Target, small ribosomal subunit protein bS6 from Nitrospirota (possibly a single domain): MNIMSTYEAIFIINANLPDDETAGVIKKMQDVVAKQGGEIVTFEDWGKKKLAYEVQKQKRGHYVYFRMKGGAAMVSELERQFKLTDTVIRYLIVKLVKELRVRPPAKEKKSGPKKDAPRAASAGPAAASSGA

Starting nanobody: QVQLVESGGGSVQPGGSLRLSCVVSGYTSSNSAKGWFRQVPGKGLEWVSGIHGGFGVTYYADSVKGRFTISQDNAKNTVYLQMNSLKPEDTAMYYCAADDGNVVDFGDMDYWGKGTQVTVSS

The target site spans strand residues Glu8, Ile10, Ile12, Trp46, Tyr63 and Arg90 to Lys95, helical Val75 and Glu79, and loop residues including Ala52 and Tyr53. Numbering is sequential along each chain. All structures and binding effects are computed estimates that await experimental testing. Substitutions are made in the nanobody and compared with the template, the best design so far.

## Trial 1

Asp105Gln and Met109Trp alter CDR3, where Asp105 rests against target Lys95 and Met109 grazes target Lys115. The variant underperforms the template in silico by a wide margin. No reliable binding arrangement emerges; lost charge near Lys95 or the bulky indole could be responsible.

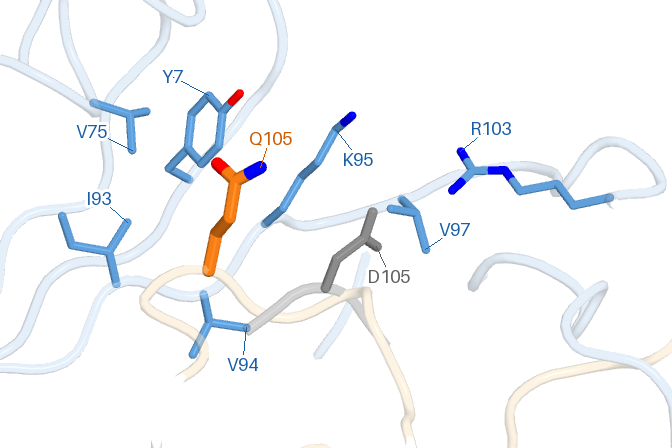
Asp105Gln overlaid on the template pose near target Val94 and Lys95, with the old side chain gray, the new one orange and target residues blue. Throughout, dashed lines are the polar contacts of just the one model drawn; some don't hold up in repeat predictions, and the text doesn't count them.

## Trial 2

Phe55Val replaces a CDR2 ring lying against target Ile10, Ile12, Arg90, Tyr91 and Leu92, while Val103Tyr replaces a CDR3 residue touching target Val75, Glu79 and Ile93. Together they underperform in silico. In a shifted pose, Val55 retains only Ile10 and Leu92 and adds target Tyr63; Tyr103 exchanges Glu79 for target Tyr7 and Lys95. Valine may underfill the phenylalanine site, although neither substitution is isolated.

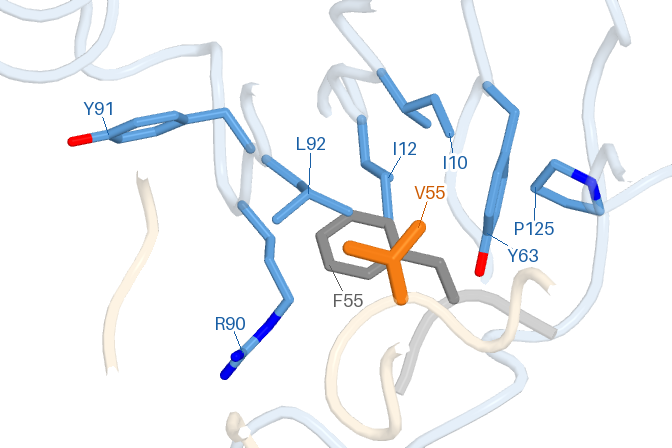
Phe55Val among target Ile10, Ile12, Tyr63, Arg90, Tyr91 and Leu92.

## Trial 3

Phe106Leu changes a CDR3 contact with target Val94. In silico, performance is essentially unchanged, and the template stays. Leu106 keeps Val94, reaches target Val97 and forms a backbone hydrogen bond with target Lys95. As the pose moves, nanobody Trp47 also meets Val97, but nanobody Val103 loses target Val75. An aromatic ring appears dispensable here.

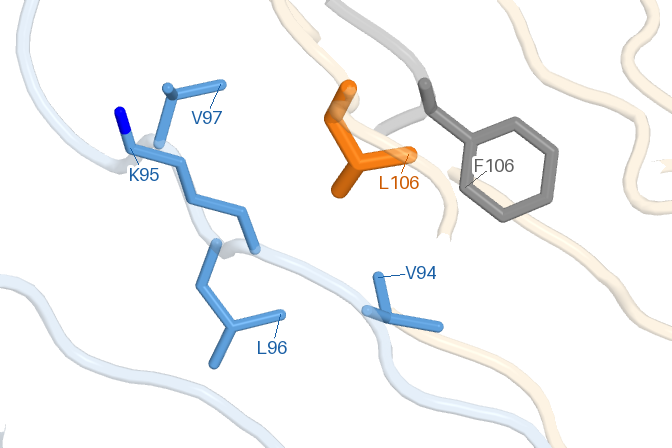
Phe106Leu beside target Val94, Lys95, Leu96 and Val97.

## Trial 4

Asn31Tyr removes a CDR1 residue hydrogen-bonded to target Arg90, and Tyr59Asp removes a CDR2 ring skimming target Glu8, Ile10, Leu92 and Val94. This pair greatly underperforms in silico. The complex cannot be modelled with confidence. Tyrosine might crowd Arg90, or aspartate might repel Glu8.

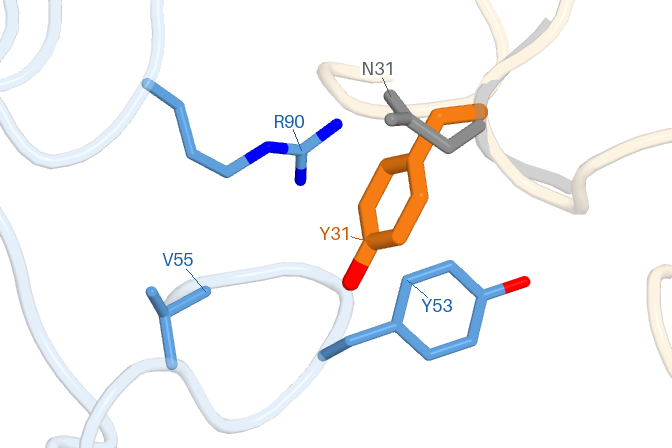
Asn31Tyr overlaid on the template pose near target Tyr53 and Arg90.

## Trial 5

Gly56Thr and Tyr59Ser both lie in CDR2, where Gly56 brushes target Ala132 and Tyr59 lightly covers target Glu8 and its hydrophobic neighbors. The result underperforms in silico. After repositioning, Thr56 grazes target Ala52, Ser59 has no persistent partner, and nanobody Tyr111 meets target Lys114. Lost ring coverage or glycine flexibility may explain the decline.

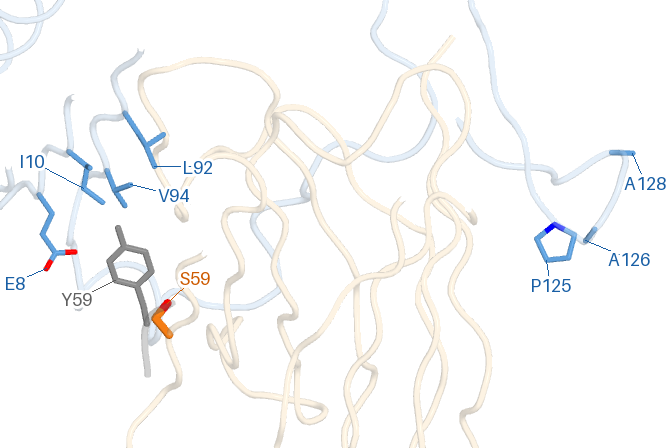
Tyr59Ser near target Glu8, Ile10, Leu92 and Val94.

## Trial 6

Tyr59Leu alone replaces the ring that skims target Glu8, Ile10, Leu92 and Val94. In silico, leucine underperforms tyrosine. The pose shifts, leaving Leu59 in marginal contact with target Glu8, Val94 and Leu96. Hydrophobicity alone seems insufficient, and tyrosine's reach or hydroxyl may matter.

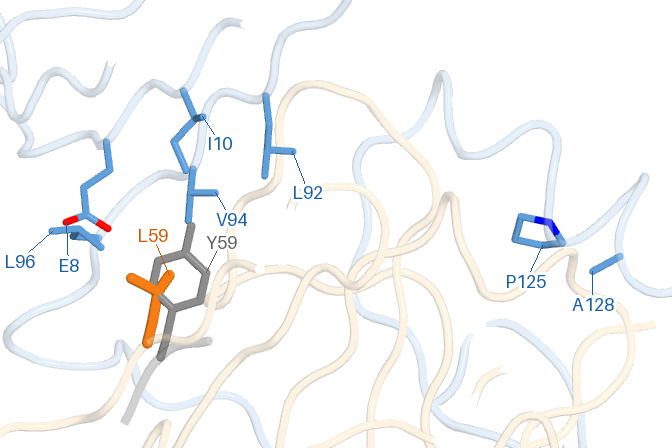
Tyr59Leu near target Glu8, Leu92, Val94 and Leu96.

## Trial 7

Phe55Trp enlarges the ring seated among target Ile10, Ile12 and Arg90 to Leu92. Val104Pro alters a CDR3 residue whose backbone hydrogen-bonds to target Ile93 and Lys95. The combination underperforms severely in silico, with no dependable pose. Proline lacks the amide hydrogen used in strand pairing and tryptophan may be too large, so either could be at fault.

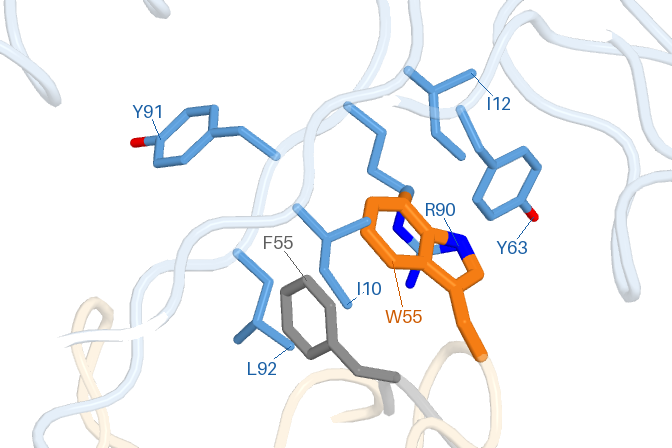
Phe55Trp among target Ile10, Ile12, Tyr63, Arg90, Tyr91 and Leu92.

## Trial 8

Tyr59Leu again removes the ring near target Glu8, now with Val104Ile at the position paired with target Ile93 and Lys95. This design underperforms in silico. In the adjusted pose, Leu59 only brushes target Glu8 and Val94, while Ile104 preserves the backbone bonds and adds packing against Val94. Tyr59Leu alone is unfavorable, so isoleucine need not be harmful.

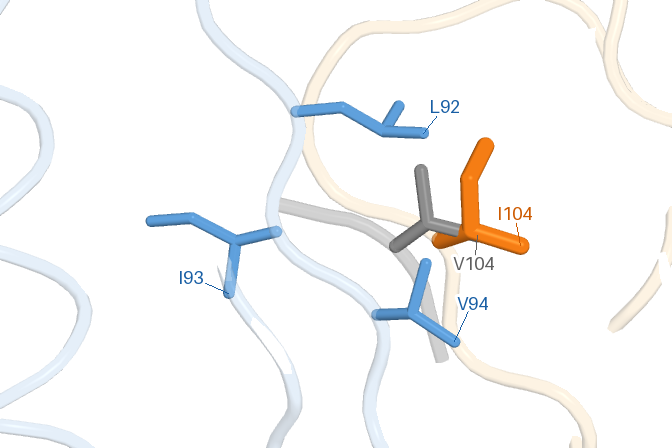
Val104Ile beside target Leu92, Ile93 and Val94.

## Trial 9

Phe55Leu singly replaces the ring contacting target Ile10, Ile12, Arg90, Tyr91 and Leu92. The template is retained, since leucine underperforms in silico. Leu55 loses Arg90 and Tyr91 but gains packing and a backbone hydrogen bond with target Tyr63, and the shifted pose brings nanobody Val104 against Leu92. A flat ring probably spans this patch better than a branched chain.

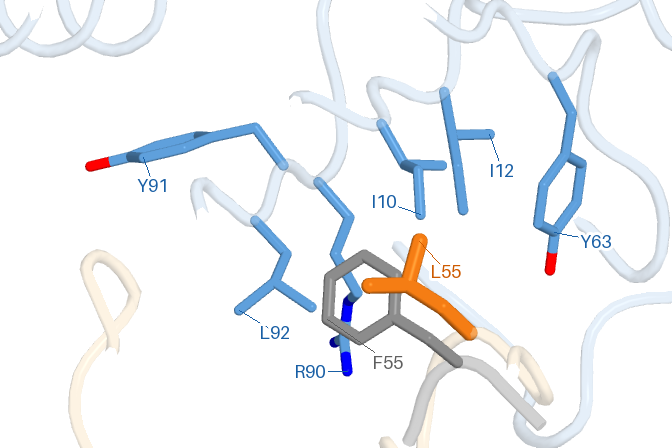
Phe55Leu among target Ile10, Ile12, Tyr63, Arg90, Tyr91 and Leu92.

## Trial 10

Asn31Asp changes the residue hydrogen-bonded to target Arg90, and Tyr111Glu changes a CDR3 residue without a stable partner. The variant outperforms the template in silico and replaces it. With the pose adjusted, Asp31 forms a salt bridge with Arg90 and both packs against and hydrogen-bonds to target Tyr53. Glu111 only grazes target Lys109. Charge pairing at Arg90 is a plausible cause, but the substitutions are not tested separately.

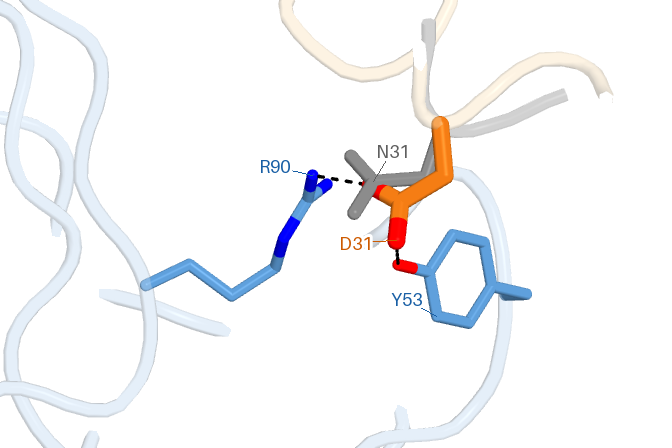
Asn31Asp beside target Tyr53 and Arg90.

## Trial 11

Asn102Val and Asp105Asn alter CDR3. Asn102 touches target Tyr91 and pairs through its backbone with target Ile93, while Asp105 lies against target Lys95. In silico, the double substitution underperforms. These contacts all survive a pose shift and so do not explain the result, though weaker electrostatic attraction to Lys95 is possible.

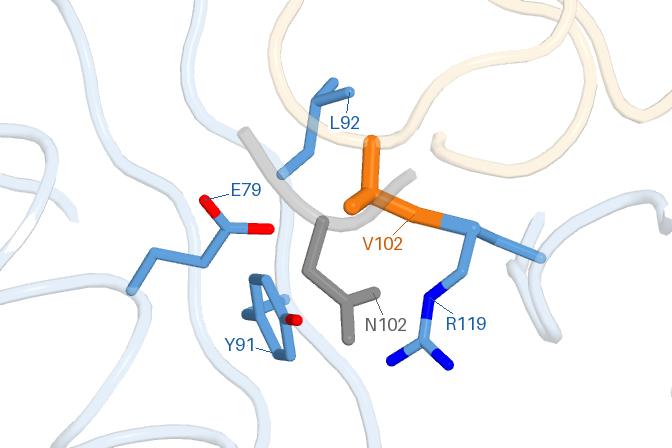
Asn102Val near target Glu79, Tyr91 and Leu92.

## Trial 12

Val104Asn places an amide side chain where valine's backbone pairs with target Ile93 and Lys95. This single substitution underperforms drastically in silico. The pose moves, yet the backbone bonds remain. Valine's strand-favoring shape, or its nonpolar character near target Leu92 and Val94, is therefore likely to be important.

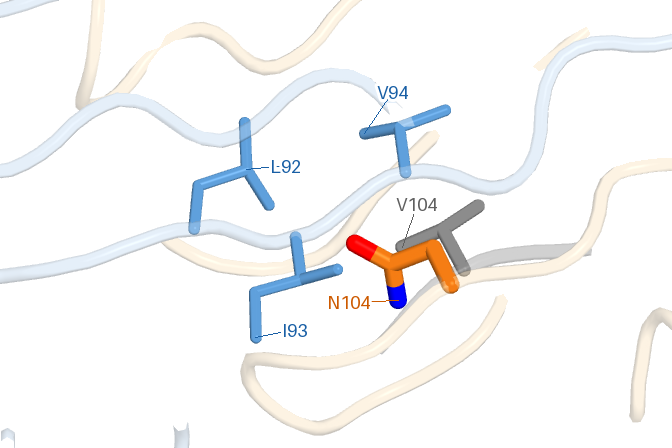
Val104Asn beside target Leu92, Ile93 and Val94.

## Trial 13

Gly53Ala adds a methyl group to a CDR2 residue in faint contact with target Ala52. Alanine outperforms glycine in silico, and this design becomes the template. The pose shifts but the contact stays faint, offering no direct explanation. Alanine may instead steady the loop carrying nanobody Phe55.

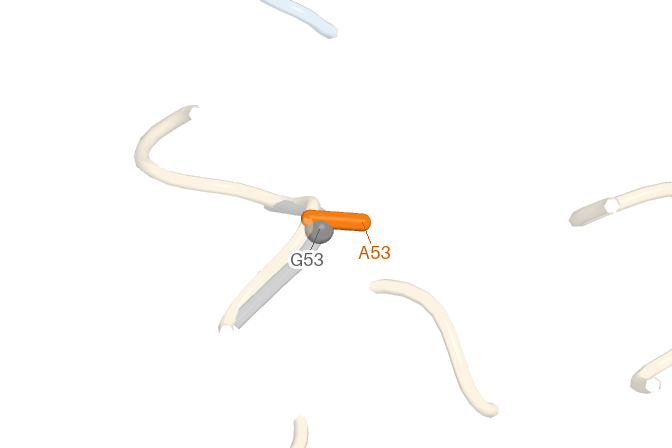
Gly53Ala with the earlier nanobody overlaid on the new pose and no target residue close enough to be drawn.

## Trial 14

Gly54Ser and Val57Thr add hydroxyls to CDR2. Gly54 skims target Ala52, Tyr53, Tyr63 and Arg90, and Val57 lies against target Ile10 and Trp46. The variant roughly matches the template in silico and is not adopted. Ser54 hydrogen-bonds to Arg90 and Thr57 keeps valine's partners, but in the shifted pose nanobody Tyr59 loses a hydrogen bond to target Glu8. Gain and loss may cancel.

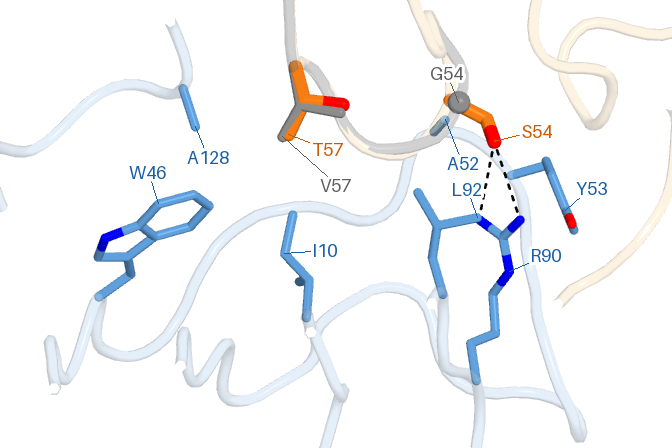
Gly54Ser and Val57Thr near target Ile10, Trp46, Tyr53 and Arg90, with the earlier nanobody overlaid on the new pose.

## Trial 15

Ser30Leu enlarges a CDR1 residue touching target Tyr53, and Val103Ile extends the side chain against target Val75, Glu79 and Ile93. Little changes in silico, so the template stands. In the altered pose, Leu30 adds target Ala52 and a backbone hydrogen bond to target Arg90, while Ile103 keeps valine's contacts. The extra bulk appears tolerated, without net benefit.

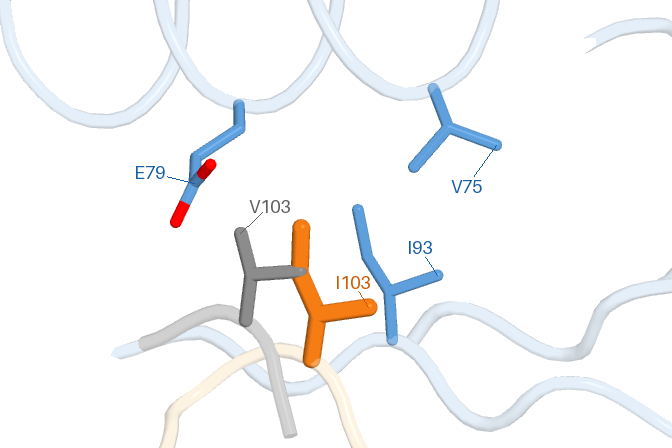
Val103Ile against target Val75, Glu79 and Ile93.

## Trial 16

Asp31Ser replaces the partner of target Tyr53 and Arg90, while Val104Lys alters the residue paired with target Ile93 and Lys95. The design underperforms heavily in silico. After a pose shift, Ser31 merely grazes Arg90. Lys104 keeps the backbone bonds and lies against target Leu92 and Val94. Both the lost salt bridge and a charge beside hydrophobic residues could contribute.

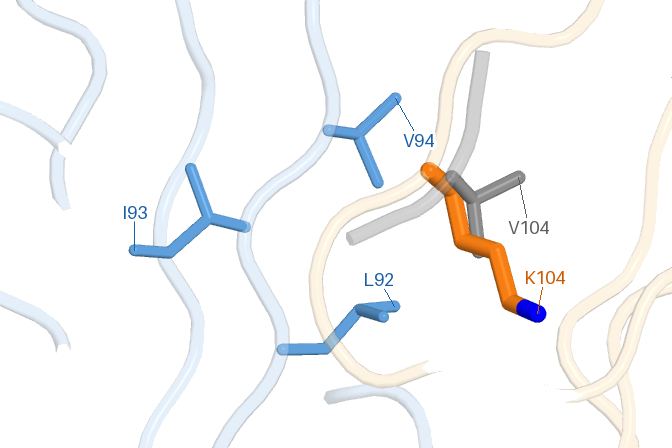
Val104Lys near target Leu92, Ile93 and Val94, with the earlier nanobody overlaid on the new pose.

## Final design and target preferences

The best design carries Asn31Asp, Gly53Ala and Tyr111Glu. It greatly outperforms the starting nanobody in silico, and its interface is predicted with confidence.

Final sequence: QVQLVESGGGSVQPGGSLRLSCVVSGYTSSDSAKGWFRQVPGKGLEWVSGIHAGFGVTYYADSVKGRFTISQDNAKNTVYLQMNSLKPEDTAMYYCAADDGNVVDFGDMDEWGKGTQVTVSS

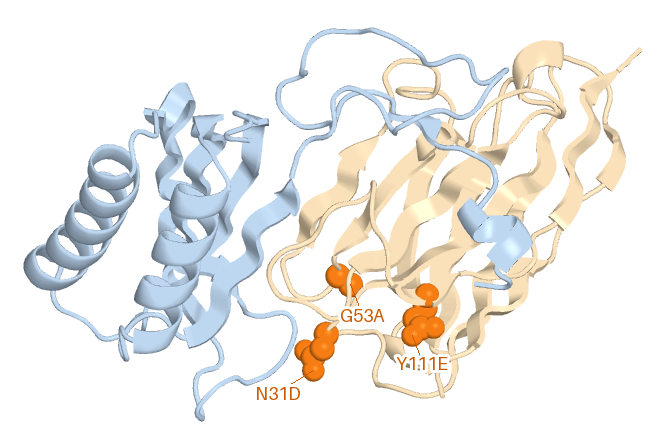
The final complex, with the target pale blue, the nanobody pale orange and side chains that differ from the start as orange spheres.

The predictions favor a nanobody that pairs its CDR3 backbone, at positions 102 and 104, with target Ile93 and Lys95. They support valine at 104, valine or isoleucine at 103 against target Val75, and phenylalanine or leucine at 106 against target Val94. In CDR2, they favor Phe55 on the patch around target Ile10, Ile12 and Leu92, Tyr59 beside target Glu8, and alanine over glycine at 53. Aspartate at 31 appears well suited to target Tyr53 and Arg90, and Asp105 seems worth keeping near target Lys95, although both rest on paired substitutions.

The predictions disfavor smaller aliphatic residues at nanobody position 55, loss of the ring at 59, and asparagine at 104. Proline or lysine at 104 and tryptophan at 55 are also suspect, though each is tested only alongside another substitution.